Nanobody variants against a bacterial DUF3024 domain-containing protein

The surface this nanobody covers on its target, a bacterial DUF3024 domain-containing protein, consists of a loop rich in proline and glycine that carries a phenylalanine, the strand that follows it, and a neighboring helical stretch. All structures and effects on binding described here are computed predictions, not laboratory measurements.

Target sequence: MTDRSTPFCGAGLFMGQRDRILEGLETLCQAHDVVVEKRGRGYSLLSRRTGAPVARLRPTDDPEKVQVLWWNGERWKDPGPFGRLTMPVDQAVEYIASEPAFWIHV

Starting nanobody sequence: QLQLVESGGGLVQAGGSLRLSCTASGSVAAMGWFRQGPGKEREFVASILWKFGSTYYVDSVKGRFTISRDNAKNTLYLQMNSLKSEDTAVYYCAAKPTLSINSPTHWGKGTRVTVSS

Predicted starting complex, target first:
Amino acid sequence: MTDRSTPFCGAGLFMGQRDRILEGLETLCQAHDVVVEKRGRGYSLLSRRTGAPVARLRPTDDPEKVQVLWWNGERWKDPGPFGRLTMPVDQAVEYIASEPAFWIHV
Amino acid sequence: QLQLVESGGGLVQAGGSLRLSCTASGSVAAMGWFRQGPGKEREFVASILWKFGSTYYVDSVKGRFTISRDNAKNTLYLQMNSLKSEDTAVYYCAAKPTLSINSPTHWGKGTRVTVSS
Repeated sequence: MTDRSTPFCGAGLFMGQRDRILEGLETLCQAHDVVVEKRGRGYSLLSRRTGAPVARLRPTDDPEKVQVLWWNGERWKDPGPFGRLTMPVDQAVEYIASEPAFWIHV
Repeated sequence: QLQLVESGGGLVQAGGSLRLSCTASGSVAAMGWFRQGPGKEREFVASILWKFGSTYYVDSVKGRFTISRDNAKNTLYLQMNSLKSEDTAVYYCAAKPTLSINSPTHWGKGTRVTVSS
């Protein structure tokens, strides 16, 4: 029990401003019992129950898209051989929810 | 058994265009193109998520190459414009049936692209 993070994906506000990534993550928080940790320019999703890493979302230079990262046991990485996995925020949420690889540590 | 059949490689002058195709024999979740130039390691070129249509490109091809798909034909395309000599490589189609880390990546046999100066 080493870290503290904001326990909810909230109403999509961070320090009084809208945050499209947090807004998109609300569905995962409601459906899967995860918490969000703000780290650097992105957000890490962790299991609330176990603290296990699930996924990480980083902003890209396209404000409508995020880079999606997966925990490989040592670091956050793209989950396959296809380079950076970037997609619209809503699609990233659907992908994380439906892809078993994000949940193997939980 | 998922099979990938590439076509469209050939010899082309610098500045020219070429279109690669890859037909998959079964269901895919993502497909992409990789290439291996002379004396180099295989490198990622472009990818597309099949369900969502989201694309990603390596920086060196942005604005010149376009990846696309035709769901009805289960076929992946790479439109290559403004070709340069450094684009010379064997181009490989790759696919994953699911995005699971346990899903193996399937590879085509490759198609050669040669860009003459």

Residues are numbered sequentially along each chain, not by an antibody scheme. In the starting design, binder residues Ala30, Phe34, Phe44, Ser47, Ala94 and Lys96 surround target Phe82, and Ser47 also hydrogen bonds to its backbone. Binder Leu49 and Ser54 lie against target Met87, while binder Phe52 and Leu99 reach target Gln91 and Tyr95, respectively. Each mutant is made from the running best, initially this design, and all mutations are in the binder.

Phe52→Leu + Ser54→Pro is predicted to bind far more weakly than the running best. Before the change, Phe52 rests on target Gln91 and Glu94, and Ser54 on target Met87; afterward, the model cannot place the binder reliably. Losing the aromatic ring or constraining the backbone with proline could each be responsible.

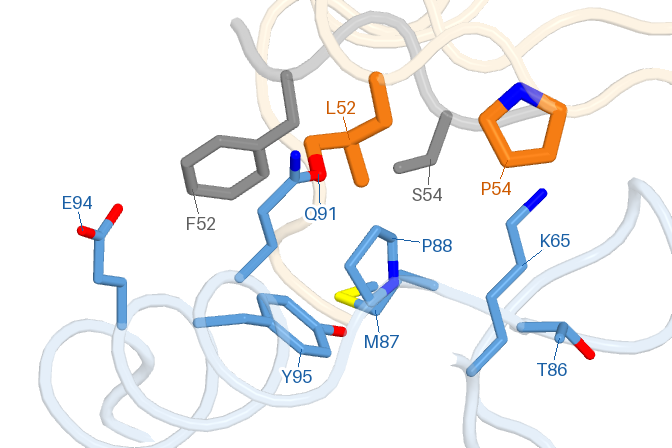
Phe52→Leu + Ser54→Pro, with old side chains in gray, new ones in orange, and target residues including Met87, Gln91 and Glu94 in blue. In every panel, a dashed line is a polar contact in that particular model; the discussion ignores those that don't recur across predictions.

Per the model, Ala30→Ile + Ser103→Gly moves binding upward. Position 30 contacts target Phe82 with either side chain, position 103 has no steady partner either way, and binder Thr105 gains contact with Phe82. Isoleucine may fit more snugly against the ring, though neither mutation is tested alone. Both are carried forward.

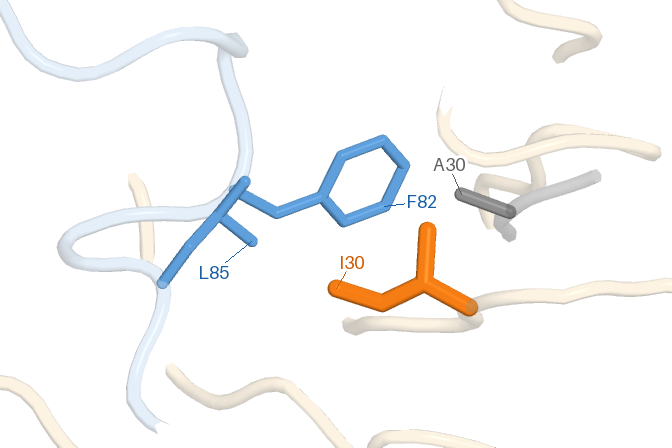
Ala30→Ile beside target Phe82 and Leu85.

Our calculations indicate that Gly32→Glu strongly disfavors complex formation. The glycine only grazes target Phe82, and the mutant has no dependable bound arrangement. The absence of a side chain probably leaves room for the ring, whereas glutamate would bring bulk and charge into a nonpolar space.

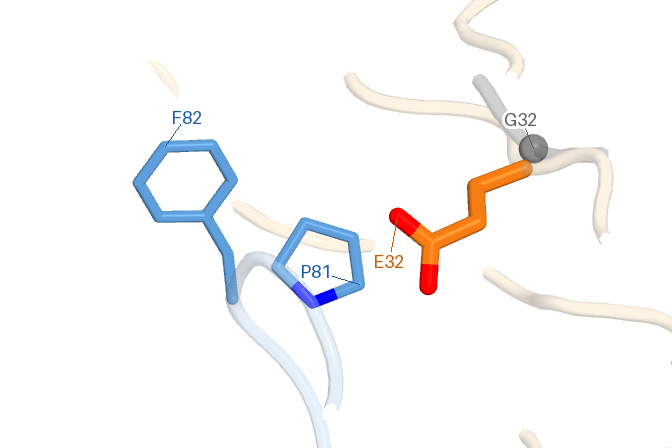
Gly32→Glu beside target Pro81 and Phe82.

Against the running best, Asn102→Asp gives stronger predicted binding. Asparagine makes only a glancing contact with target Ala101, but aspartate forms a salt bridge with target Lys77. The two side chains are nearly the same shape, so the added charge is the likely benefit. This mutation is kept.

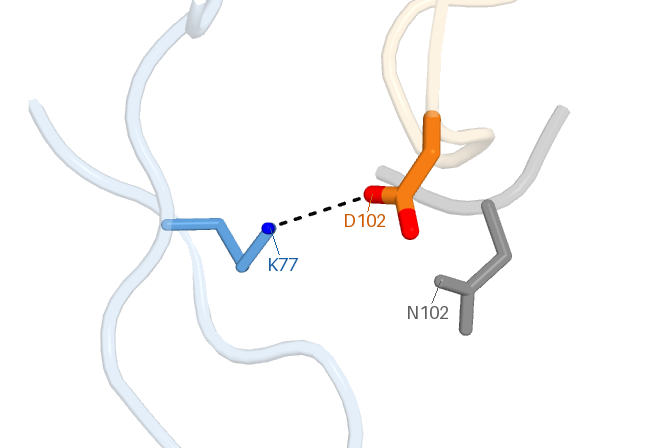
Asn102→Asp with target Lys77, the old binder laid onto the new pose.

Modelled binding after Leu49→Val + Gly103→Asp moves neither up nor down appreciably. Leu49 sits against target Leu85 and Tyr95, while the shorter valine just brushes Leu85 and Thr86. Position 103 gives up a faint contact with target Pro81 and Phe82. The binder also shifts, with its Phe52 trading target Glu94 and Tyr95 for Met87 and Pro88, so gains may offset losses. Neither mutation is kept.

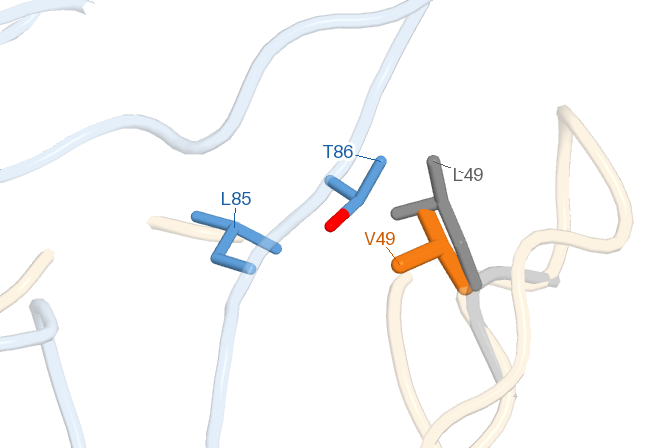
Leu49→Val with target Leu85 and Thr86, the old binder laid onto the new pose.

The calculations indicate that Leu99→Phe disfavors binding. Leucine nestles among target Trp70, Tyr95, Glu99 and Ala101; phenylalanine keeps Trp70 and reaches Leu85 but loses the rest. A flat, rigid ring seems to match this patch less well than a branched aliphatic side chain.

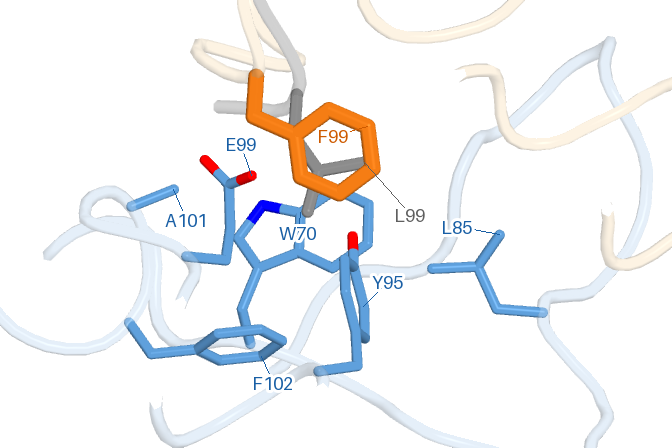
Leu99→Phe among target Trp70, Leu85, Tyr95, Glu99, Ala101 and Phe102.

Ile30→Tyr + Lys96→Leu is computed to be much weaker than the running best. Tyrosine keeps the contacts with target Pro79 and Phe82 and adds Leu85, while leucine keeps target Phe82 and adds Pro81. Further contacts appear elsewhere, so the contacts do not explain the decline. Touching more of the target need not mean fitting it better.

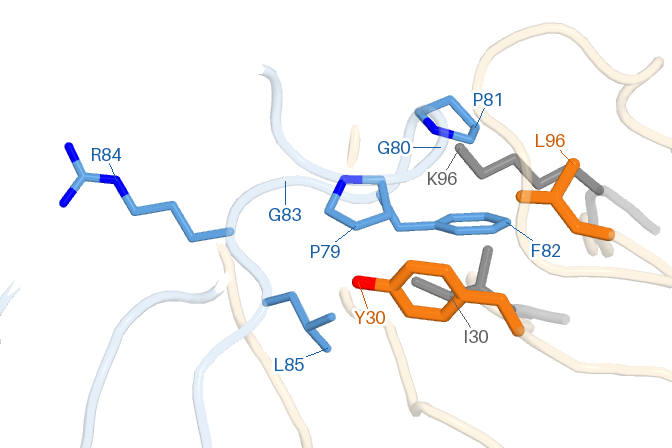
Ile30→Tyr + Lys96→Leu against the target loop from Pro79 to Leu85.

Per the model, binding falls sharply after Pro104→Phe. The proline lies against target Pro81 and Phe82, and with phenylalanine no convincing complex emerges. The larger ring may crowd the target, or the binder loop may need proline to hold its shape.

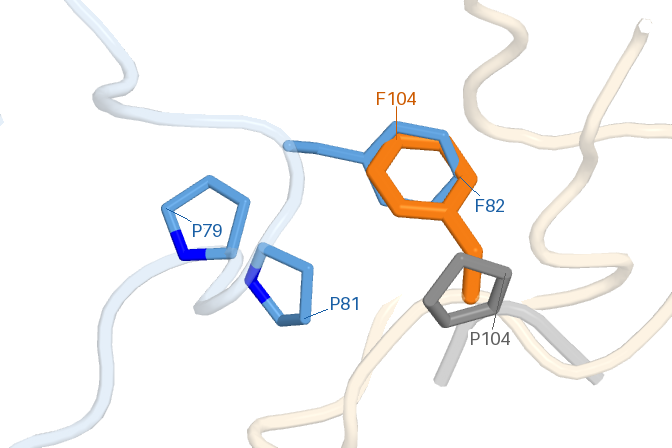
Pro104→Phe near target Pro79, Pro81 and Phe82, the mutant laid onto the earlier design's pose.

Our calculations indicate that Pro104→Glu heavily disfavors the complex. Glutamate finds no steady partner to replace the proline's contacts with target Pro81 and Phe82, and binder Ile30 loses target Pro79. With both an aromatic and an acidic replacement faring badly, proline's compact shape and backbone restraint probably matter.

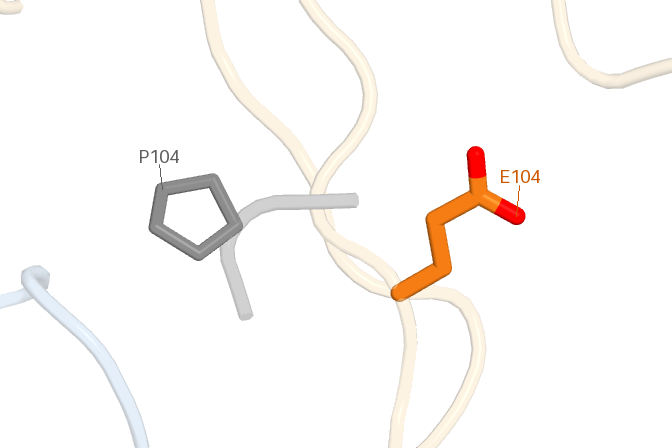
Pro104→Glu, with the old binder laid onto the new pose.

Compared with the running best, Ser47→Leu + Gly103→Trp has far weaker predicted binding. Ser47 hydrogen bonds to the backbone of target Phe82, and Gly103 skims target Pro81 and Phe82; the mutant cannot be positioned with confidence. A leucine side chain cannot make that bond, and both mutations add bulk near the target loop, so either could be at fault.

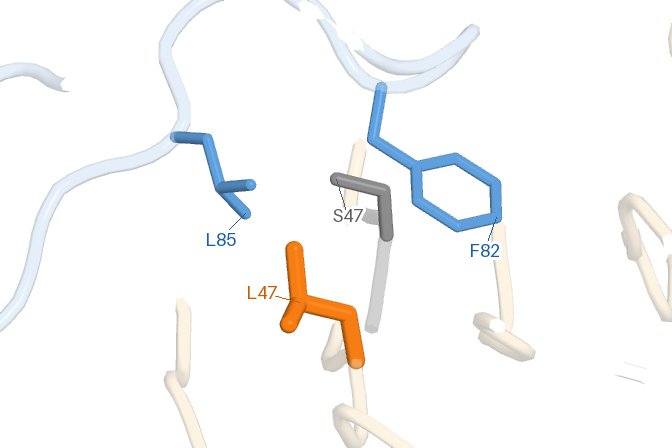
Ser47→Leu beside target Phe82 and Leu85.

In the model, Leu49→Phe + Ala94→Phe sends binding steeply downward. Leu49 contacts target Leu85 and Tyr95, and Ala94 contacts target Phe82, but the double mutant has no well-defined placement. A ring at position 94 could take the space that Phe82 needs, although the effect of position 49 cannot be separated out.

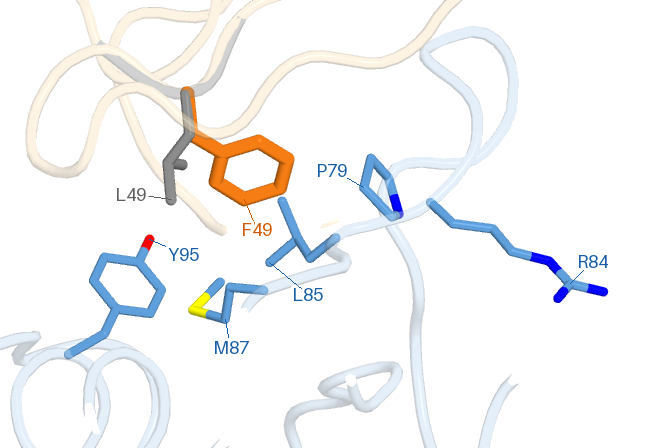
Leu49→Phe near target Leu85, Met87 and Tyr95, the mutant laid onto the earlier design's pose.

By our calculations, Ser47→Ile strongly disfavors association. Where serine both touches target Phe82 and bonds to its backbone, isoleucine leaves the model without a trustworthy complex. Changing this position alone is therefore enough for a large predicted loss, plausibly through the missing hydroxyl, the extra bulk or both.

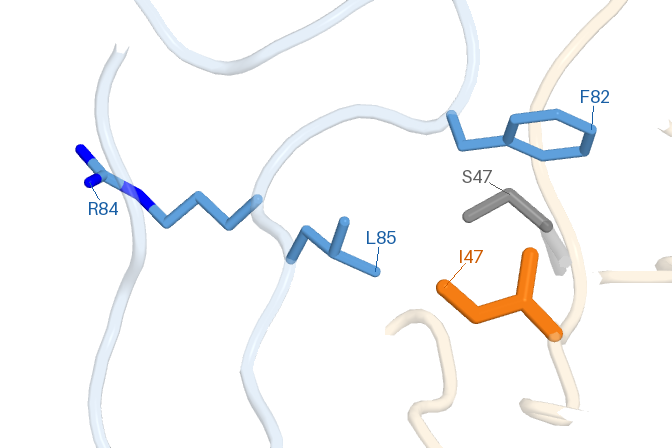
Ser47→Ile beside target Phe82, Arg84 and Leu85.

Lys51→Ile is predicted to be roughly equivalent to the running best. Lysine has a marginal contact with target Ser98, and isoleucine settles against target Tyr95. The new hydrophobic contact brings no clear benefit, perhaps because the position is peripheral, and the lysine stays.

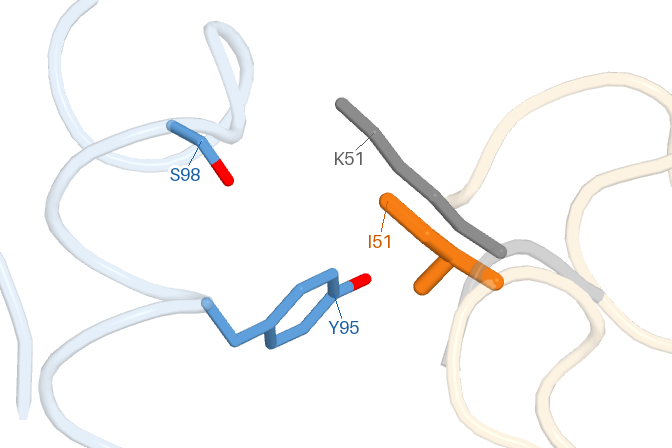
Lys51→Ile beside target Tyr95 and Ser98.

Per the model, binding drops a long way after Leu99→Trp. Tryptophan retains the leucine's contacts with target Tyr95 and Glu99 but loses Trp70 and Ala101. Both aromatic replacements rank below leucine, the larger one by more, which suggests limited room here.

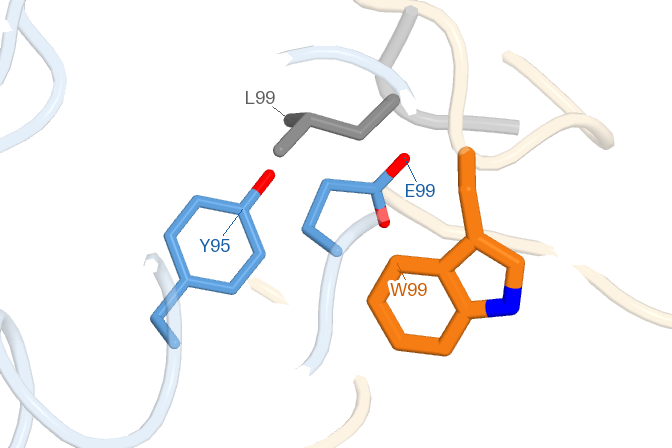
Leu99→Trp with target Tyr95 and Glu99, the old binder laid onto the new pose.

The calculations indicate that Ile30→Glu + Phe52→Tyr greatly disfavors complex formation. Ile30 lies on target Pro79 and Phe82, and Phe52 on target Gln91, Glu94 and Tyr95; the mutant's placement is too uncertain to assign contacts. A charge beside Phe82 is the more obvious chemical suspect, but the added tyrosine hydroxyl cannot be ruled out.

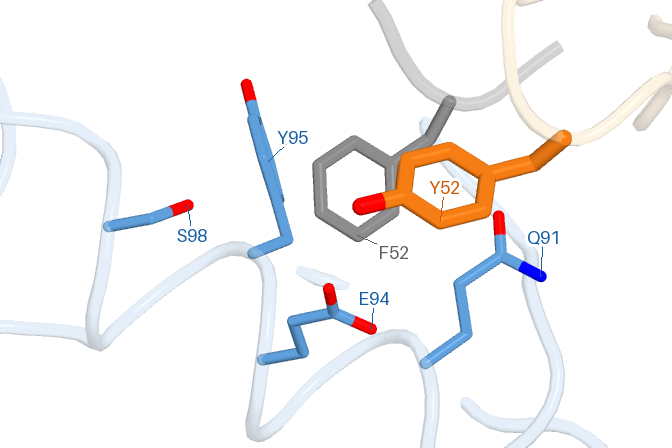
Phe52→Tyr beside target Gln91, Glu94, Tyr95 and Ser98.

Against the running best, Thr105→Val is predicted to be stronger. The threonine has no steady target contact at this stage, whereas valine meets target Pro81 and Phe82. Exchanging a hydroxyl for a methyl keeps the shape and likely suits this nonpolar loop. The binder also shifts: its Phe52 gains target Met87 and Pro88, and its Ser54 hydrogen bonds to target Lys65. Meanwhile binder Ile30, Leu49 and Phe52 let go of target Pro79, Tyr95 and Glu94, respectively. The mutation is carried forward.

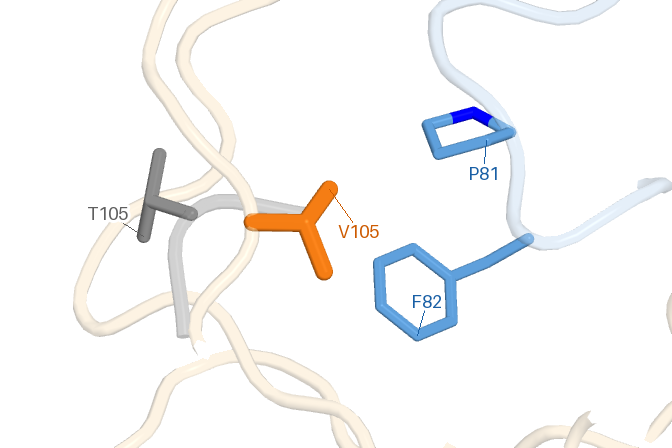
Thr105→Val with target Pro81 and Phe82, the old binder laid onto the new pose.

Modelled binding after Ser47→Val moves far downward. Valine still touches target Phe82, but the hydrogen bond to its backbone is gone, and binder Phe34, Leu49 and Phe52 lose target Pro81, Leu85 and Met87, respectively. Every replacement tried here is both larger than serine and nonpolar, so small size and hydrogen bonding both remain plausible requirements.

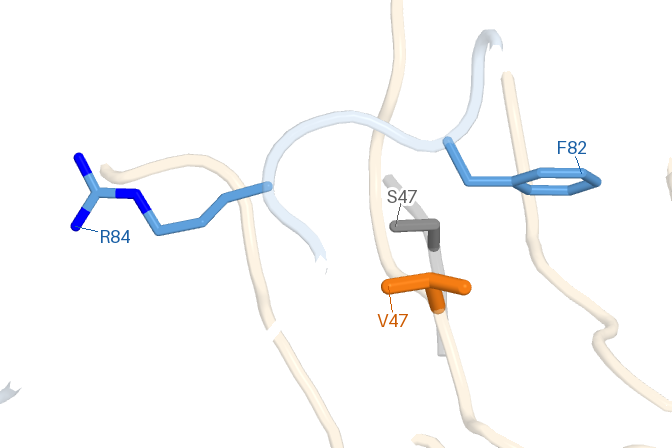
Ser47→Val beside target Phe82 and Arg84.

The best design overall carries Ala30→Ile + Asn102→Asp + Ser103→Gly + Thr105→Val. Its predicted binding ranks far above that of the start, and its interface is modelled with confidence.

Final nanobody sequence: QLQLVESGGGLVQAGGSLRLSCTASGSVAIMGWFRQGPGKEREFVASILWKFGSTYYVDSVKGRFTISRDNAKNTLYLQMNSLKSEDTAVYYCAAKPTLSIDGPVHWGKGTRVTVSS

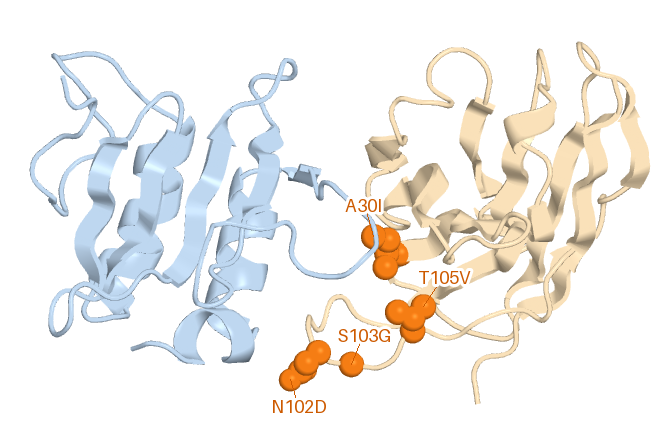
The whole final complex, with the target in pale blue, the binder in pale orange, and side chains that differ from the start as orange spheres.

The predictions favor, above all, a close and largely nonpolar enclosure for target Pro81 and Phe82. Binder Ile30, Phe34, Phe44, Ala94, Lys96 and Val105 line it, and Ser47 supplies a small hydrogen-bonding side chain for the target backbone. Nearby, the model prefers glycine at binder position 32 and proline at 104, and it favors valine over threonine at 105.

Around that center, the favored design rests binder Leu49 and Phe52 on target Met87 and its neighbors, hydrogen bonds binder Ser54 to target Lys65 and Thr86, and lays binder Tyr56 over target Gly83 and Arg84. Aliphatic side chains cover the adjoining patch, with binder Leu99 on target Tyr95 and binder Ile101 among target Trp70, Pro79, Glu99, Ala101 and Phe102. Aspartate is favored at binder position 102, although its salt bridge to target Lys77 is not among the final modelled contacts.

The predictions argue against larger nonpolar side chains at binder position 47, aromatic rings at 99, glutamate at 32, and replacing Pro104. The paired mutations also suggest, less firmly, avoiding charge at 30 and bulk at 94. Near target Phe82, the model favors modest nonpolar changes that preserve room for the ring and the hydrogen bond to its backbone.